Our target is a nucleotidyltransferase domain protein from Acididesulfobacillus acetoxydans: MLAFEAEIADITRQIGERFNPEQVYLFGSCAKGWAHSRSDIDLCIIMPTRDKRVLVRDMLLELNYERDVDIVVYTPEEWSKHSQDPSTFANVIRRTGVKLRG

Our starting binder is this nanobody: QVQLQESGGGLVQAGGSLRLSCAASGRTSSLFAMGWFRQAPGKEREFVAAVYLKYGITYYADSVKGRFTISRDNAKNTVFLQMNSLKPEDTAVYYCAGKENSFSATNESYFDYWGKGTQVTVSS

Computed backbone of the complex, before any changes:
Amino acid sequence: MLAFEAEIADITRQIGERFNPEQVYLFGSCAKGWAHSRSDIDLCIIMPTRDKRVLVRDMLLELNYERDVDIVVYTPEEWSKHSQDPSTFANVIRRTGVKLRG
Amino acid sequence: QVQLQESGGGLVQAGGSLRLSCAASGRTSSLFAMGWFRQAPGKEREFVAAVYLKYGITYYADSVKGRFTISRDNAKNTVFLQMNSLKPEDTAVYYCAGKENSFSATNESYFDYWGKGTQVTVSS
């Protein structure tokens, strides 16, 4: 069972409705079952964007969440290229994360 | 935007140990990873070790696995390289590097910020 399943499901629903990403992964302590009461929800979002910092800012401003959320973004092209390379963070997410959407 | 400052280099006999430090200052909240590269005279710069700062995931070059340990103190925005069982072939200038992107931790082209380097010399 994932830690904080209801919170994670709700924020994933909001991300899907407002941003329509191609894929969403949960990673970090929540995905590994190591979460404690102050753990962040760590999300990896795969979707097109010309500016990842603006996208993350927009997500954090538009979404309704109480727990701290940390967002890492890859474009679909970046994800395709890097998620197979074991030296990348994308590969860690692919191997150890939980796909929530896509 | 981000400045990196290395310390801890010096002269040591083979089999000995050194600990390098790299302090980051400036917009350090933007850093995703930090690491160490080294360059011996007449050779290309090569990857040594790296850590993803928030997540603590580490990578090492094969030549240093089991001998070197990278660690971090996020409260002080500092990473360390503990170098044990040093060999003459570890002699090099060691550079601290940092990056904001989440791409390869071992490919120097993804690192945006670099220190000036610190000399490590291992005598036989």
């Amino acid at each position: 069972m994932l830690a904080f399943e209801a919170e994670i499901a709700d924020i994933t629903r909001q991300i899907g409705e407002r941003f329509n990403p191609e894929q969403v992964y949960l990673f970090g302590s929540c995905a590994k079952g190591w979460a404690h009461s102050r753990s962040d929800i760590d999300l990896c979002i795969i979707m097109p964007t010309r500016d990842k910092r603006v996208l993350v800012r927009d997500m954090l401003l538009e979404l309704n969440y109480e727990r701290d959320v940390d967002i890492v973004v890859y474009t679909p092209e970046e994800w395709s290229k890097h998620s197979q390379d074991p030296s990348t963070f994308a590969n860690v997410i692919r191997r150890t994360g939980v796909k929530l959407r896509g | 935007q981000v400045q990196l400052q290395e310390s801890g280099g010096g002269l040591v006999q083979a089999g000995g140990s050194l600990r390098l430090s790299c302090a980051a200052s400036g917009r350090t909240s933007s850093l995703f990873a930090m690491g160490w590269f080294r360059q011996a005279p007449g050779k290309e710069r090569e990857f040594v070790a790296a850590v993803y700062l928030k997540y603590g995931i580490t990578y090492y070059a094969d030549s240093v696995k089991g001998r070197f340990t990278i660690s971090r103190d996020n409260a002080k925005n500092t990473v360390f390289l503990q170098m044990n069982s040093l060999k003459p072939e570890d002699t090099a200038v060691y550079y601290c590097a940092g990056k904001e992107n989440s791409f390869s931790a071992t490919n120097e082209s993804y690192f945006d910020y670099w220190g000036k380097g610190t000399q490590v010399t291992v005598s036989s």

Residues are numbered sequentially along each chain, without an antibody scheme. Nobody has measured binding here; every structure and outcome is a computed prediction.

The site we will look at spans strands, helices and loops of the target. It offers the aromatic rings of F27, Y74 and F89, the acidic D40, D42 and D70, and a loop running from P86 to T88. The starting nanobody has no reliable bound arrangement. We make each mutant from the best design so far, the incumbent.

## Mutant 1: positions 52 and 103

We change Y to F at position 52, in the binder's CDR2 loop, and F to I at position 103, in CDR3. Neither old residue has contacts we can trust. The mutant is predicted to bind far more strongly than the start, and becomes the incumbent.

F52 now rests against the target's T88 and F89. I103 lies against target Y74 and H82, and its backbone hydrogen-bonds to that of F89. Shedding a hydroxyl and trimming a bulky ring may let both loops settle, but we cannot divide the credit.

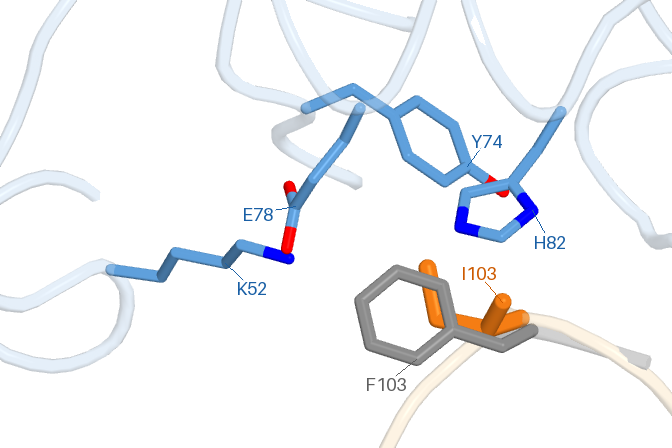
F to I at position 103 beside target K52, Y74, E78 and H82, with the old side chain gray, the new one orange and the target's residues blue. In every panel, a dashed line is a polar contact in that particular model; the description keeps to bonds found in a majority of the models.

## Mutant 2: position 106

Next is T to D at position 106, where the CDR3 threonine touches target S87. This mutant shows greatly reduced predicted binding, so we keep threonine. No dependable complex emerges, perhaps because a carboxylate is costly to strip of water without a positive partner.

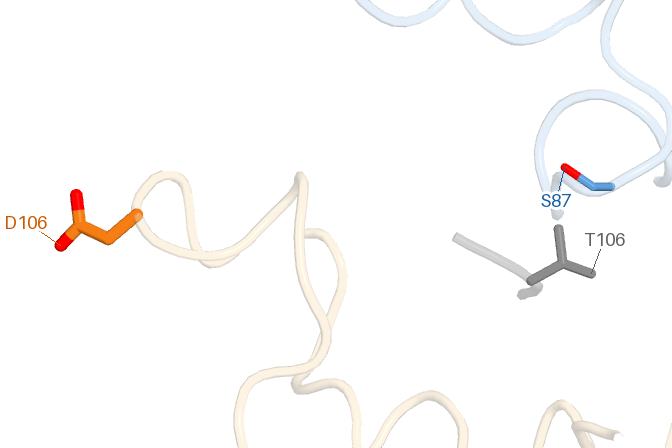
T to D at position 106, overlaid on the incumbent's pose, beside target S87.

## Mutant 3: positions 55 and 102

Consider Y to H at position 55 with S to G at position 102. In CDR2, Y55 sits against target F27, D42 and F89 and hydrogen-bonds to D42. In CDR3, S102 hydrogen-bonds to target Y74 and touches Y74 and F89.

The pair sharply worsens modelled binding and is dropped. The nanobody can no longer be placed reliably. Histidine may fall short of D42, and glycine may loosen CDR3; either could be responsible.

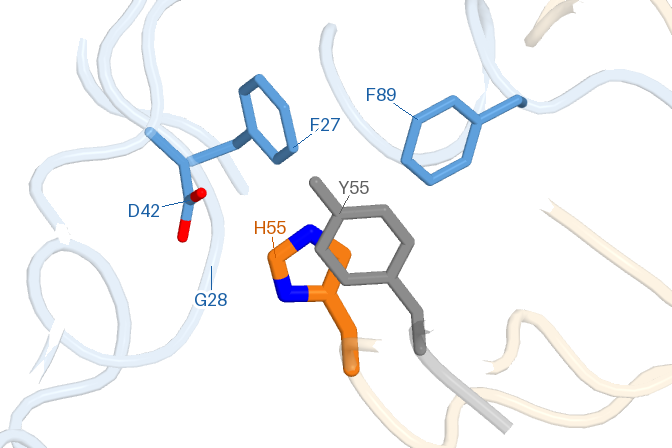
Y to H at position 55, with target F27, G28, D42 and F89.

## Mutant 4: position 59

Now we change Y to H at position 59, a CDR2 residue leaning on target S87. Probably, the prediction says, this leaves the nanobody binding much less tightly, and the incumbent stays. The bound arrangement becomes uncertain, suggesting that the smaller, more polar ring supports the target loop poorly.

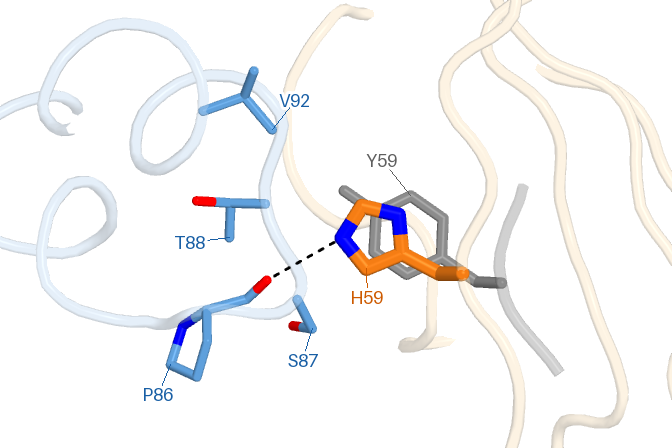
Y to H at position 59, with target P86, S87, T88 and V92.

## Mutant 5: position 32

In CDR1 we change F to D at position 32, whose ring contacts target V72 and F89. Computed binding strength seems far lower than the incumbent's, so phenylalanine remains. We get no convincing complex, plausibly because a short, charged side chain cannot cover that greasy patch.

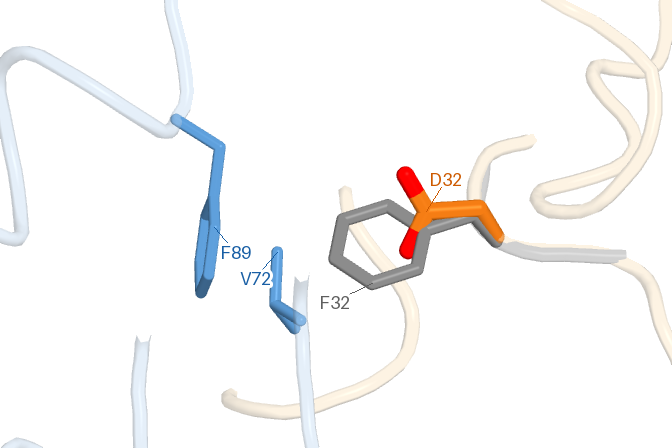
F to D at position 32, overlaid on the incumbent's pose, with target V72 and F89.

## Mutant 6: position 59

Here we change Y to S at position 59, again beside target S87. The mutant is predicted to bind far less strongly than the incumbent, and we set it aside. Its placement is unresolved. Serine keeps a hydroxyl, but presumably lacks the reach and surface of tyrosine.

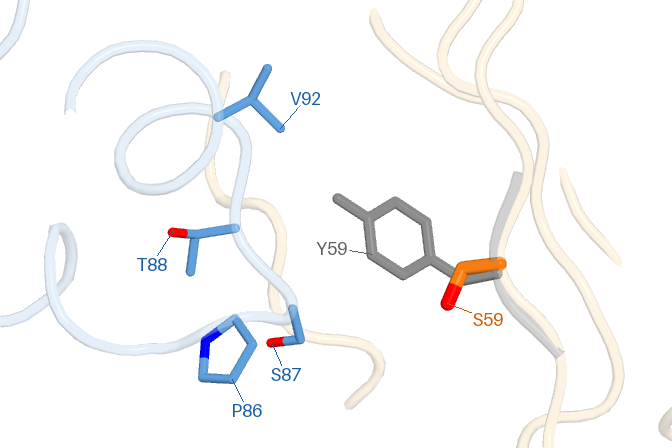
Y to S at position 59, overlaid on the incumbent's pose, with target P86, S87, T88 and V92.

## Mutant 7: positions 55 and 110

We pair Y to K at position 55 with Y to F at position 110. Y55 meets target F27, D42 and F89, while Y110, in CDR3, hydrogen-bonds to target H82. The mutant shows much weaker modelled binding, and neither change survives.

There is no trustworthy pose to inspect. Lysine could in principle pair with D42, but it has no ring to offer the neighbouring phenylalanines. At position 110, the hydrogen-bonding hydroxyl is gone. Either loss may matter.

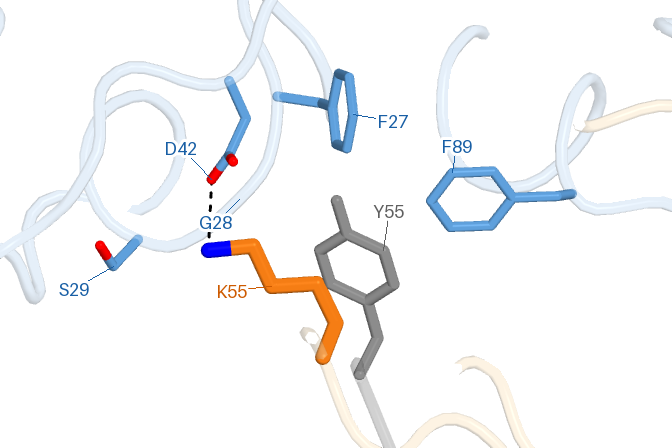
Y to K at position 55, with target F27, G28, S29, D42 and F89.

## Mutant 8: position 106

Consider T to V at position 106, where threonine meets target S87. This improves predicted binding, and gives us a new incumbent.

Valine still touches S87, with a similar branched shape and a methyl in place of the hydroxyl. Recalling aspartate, we can infer that this spot prefers a nonpolar side chain, even though its partner is a serine.

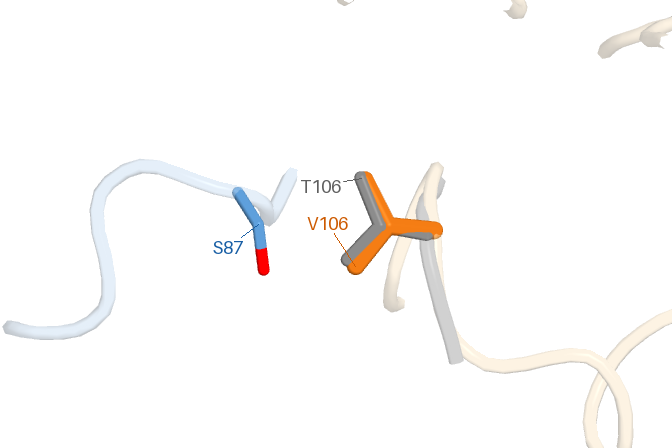
T to V at position 106, beside target S87.

## Mutant 9: position 111

We change F to Y at position 111, a CDR3 residue with no consistent target contact. Probably this leaves predicted binding about as tight as before, so we keep phenylalanine. Tyrosine also stays out of the interface. Binder S104 gains a hydrogen bond to target S87, so an extra bond need not bring a benefit.

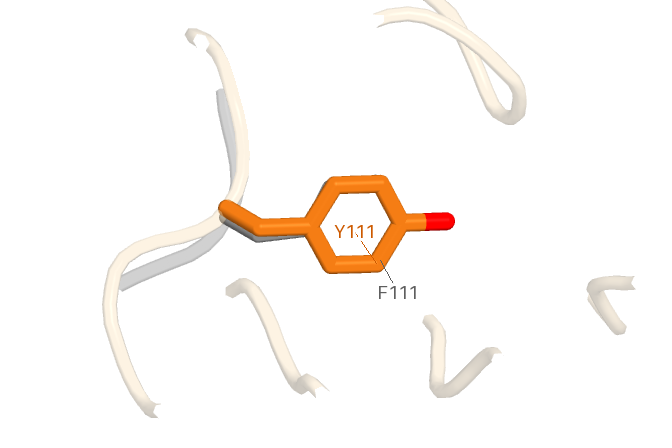
F to Y at position 111, with no target residue near enough to draw.

## Mutant 10: positions 55 and 59

Next come Y to P at position 55 and Y to L at position 59. The first tyrosine engages target F27, D42 and F89, the second S87. Modelled binding strength seems far below the incumbent's, and both tyrosines stay. The mutant finds no clear seat on the target. Both rings are missing, and proline may also distort CDR2.

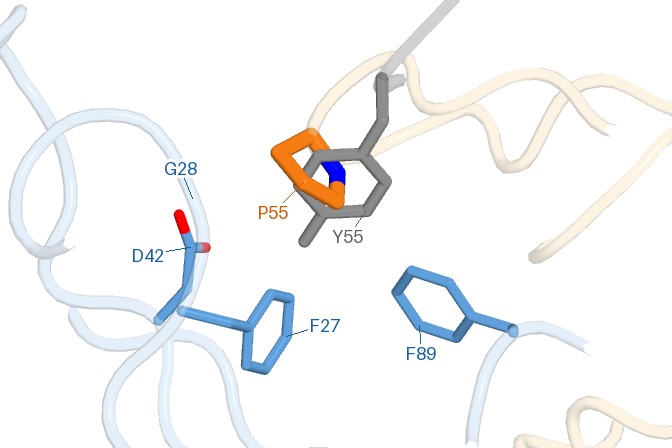
Y to P at position 55, with target F27, G28, D42 and F89.

## Mutant 11: positions 52 and 103

We change F to W at position 52, against target T88 and F89, and I to L at position 103, which touches target Y74 and H82 and bonds to the F89 backbone. The mutant is expected to bind far less strongly than the incumbent, and is discarded.

No reliable arrangement remains. Tryptophan may be too large, or leucine may branch in the wrong place; this pair cannot tell us which.

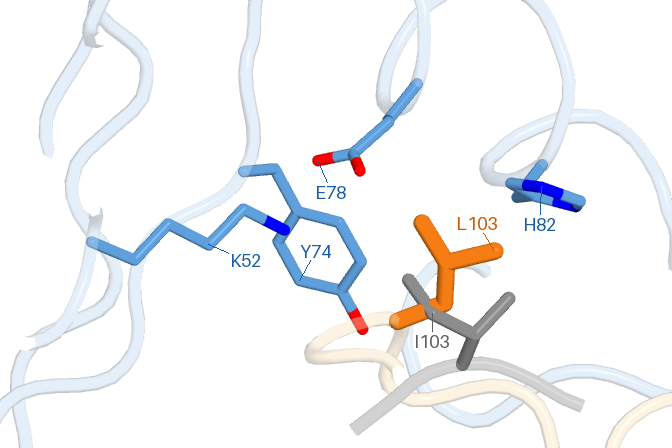
I to L at position 103, with target K52, Y74, E78 and H82.

## Mutant 12: positions 59 and 102

Now take Y to F at position 59, beside target S87, and S to F at position 102, where serine hydrogen-bonds to target Y74. The mutant shows sharply reduced computed binding, so the incumbent stands.

F59 still touches S87. F102 keeps the backbone hydrogen bond to Y74 and presses against target V72, Y74 and F89, but serine's side-chain bond is gone. Elsewhere, binder Y55 switches its hydrogen bond from target D42 to D70, and binder I57 reaches F89. Binder K54 loses its salt bridge to D42, and binder F52 leaves T88. The added packing apparently comes at the price of displacing CDR2.

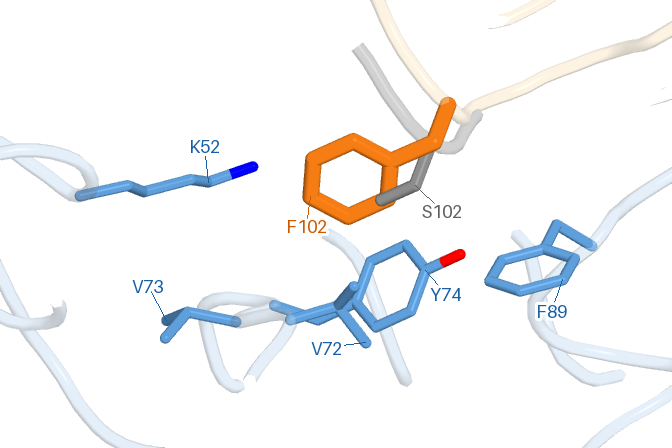
S to F at position 102, with target K52, V72, V73, Y74 and F89.

## Mutant 13: position 59

Consider Y to H at position 59 again, replacing the contact with target S87, now with V106 present. It greatly worsens predicted binding and is not kept.

This time we have a pose: histidine touches S87 and hydrogen-bonds to the target's P86 backbone. However, binder F52 loses target T88, Y55 loses its bond to D42, and I103 loses Y74. A local gain seems to shift the wider interface.

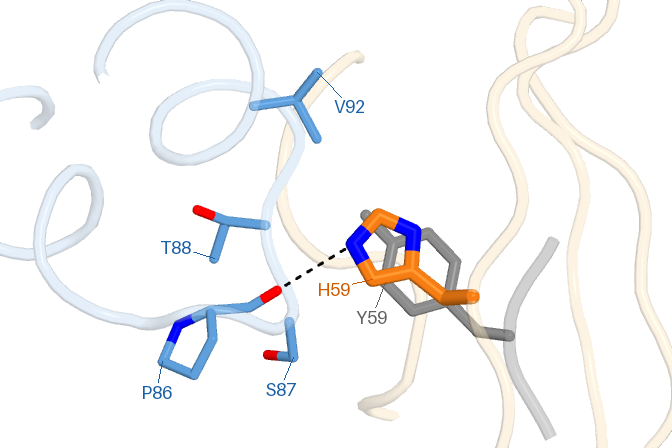
Y to H at position 59, near target P86, S87, T88 and V92.

## Mutant 14: position 99

We change K to A at position 99, a CDR3 residue with no lasting hold on the target. Probably this leaves the nanobody binding more tightly, according to the prediction, and it becomes the incumbent.

Alanine makes no regular contact either, so contacts do not explain the gain. Removing a long, charged side chain might help CDR3 adopt its bound shape.

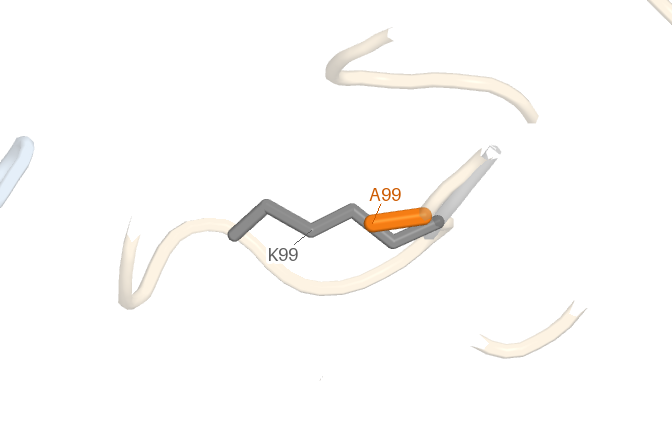
K to A at position 99, with no target residue close enough to show.

## Mutant 15: position 52

Here is F to V at position 52, whose ring lies against target T88 and F89. Predicted binding strength seems far lower than the incumbent's, so we retain phenylalanine.

Valine makes no sustained contact. Binder S102 also loses a hydrogen bond to target Y74, and binder A105 its backbone bond to target S87. The ring likely helps seat CDR3 as well as its own loop.

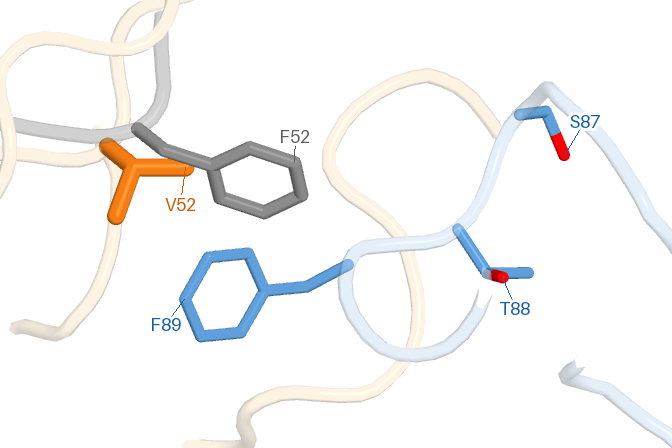
F to V at position 52, with target S87, T88 and F89.

## Mutant 16: position 55

We try Y to H at position 55 alone, replacing the residue that touches target F27 and F89 and hydrogen-bonds to D42. The mutant is predicted to bind far less strongly, and the incumbent holds. Its placement is uncertain even with S102 intact, suggesting that histidine cannot supply tyrosine's combination of packing and reach.

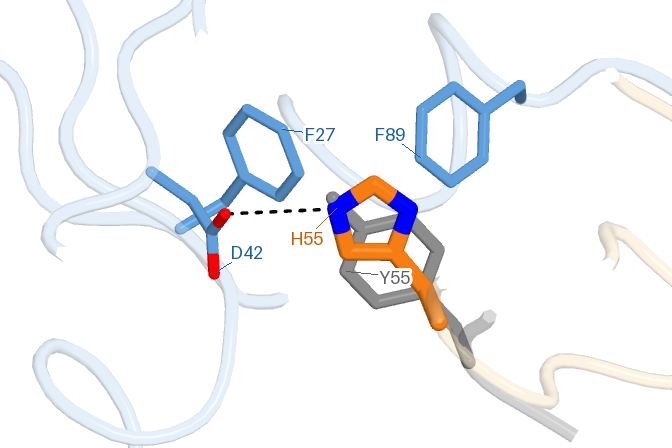
Y to H at position 55, with target F27, D42 and F89.

## The design and the target

The best design carries F52, A99, I103 and V106, and is predicted to bind far better than the start, through a confidently modelled interface: QVQLQESGGGLVQAGGSLRLSCAASGRTSSLFAMGWFRQAPGKEREFVAAVFLKYGITYYADSVKGRFTISRDNAKNTVFLQMNSLKPEDTAVYYCAGAENSISAVNESYFDYWGKGTQVTVSS

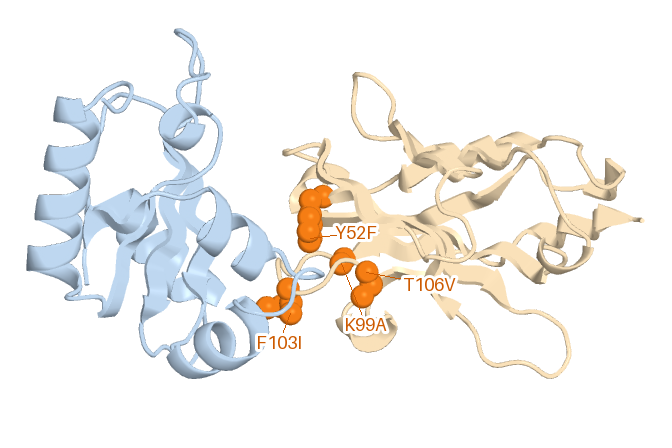
The whole final complex, with the target pale blue, the binder pale orange and side chains that differ from the start as orange spheres.

So what does this target want? The predictions favor aromatic side chains around its F89: phenylalanine at binder positions 32 and 52, and tyrosine at 55, which also hydrogen-bonds to target D42. Binder K54 forms salt bridges with target D40, D42 and D70, and binder I57 covers target V92, though neither is varied here.

Beside target S87, they favor tyrosine at 59 and nonpolar valine at 106. CDR3 attaches through backbone hydrogen bonds from S102, I103 and A105, with the small serine and branched isoleucine meeting target Y74, although positions 102 and 103 are only tested in paired changes. Away from the contacts, alanine is preferred to lysine at 99.

The predictions argue against aspartate at 32 or 106, against shrinking the rings at 52, 55 or 59, and against gaining a local contact at the expense of the network around target D42 and F89.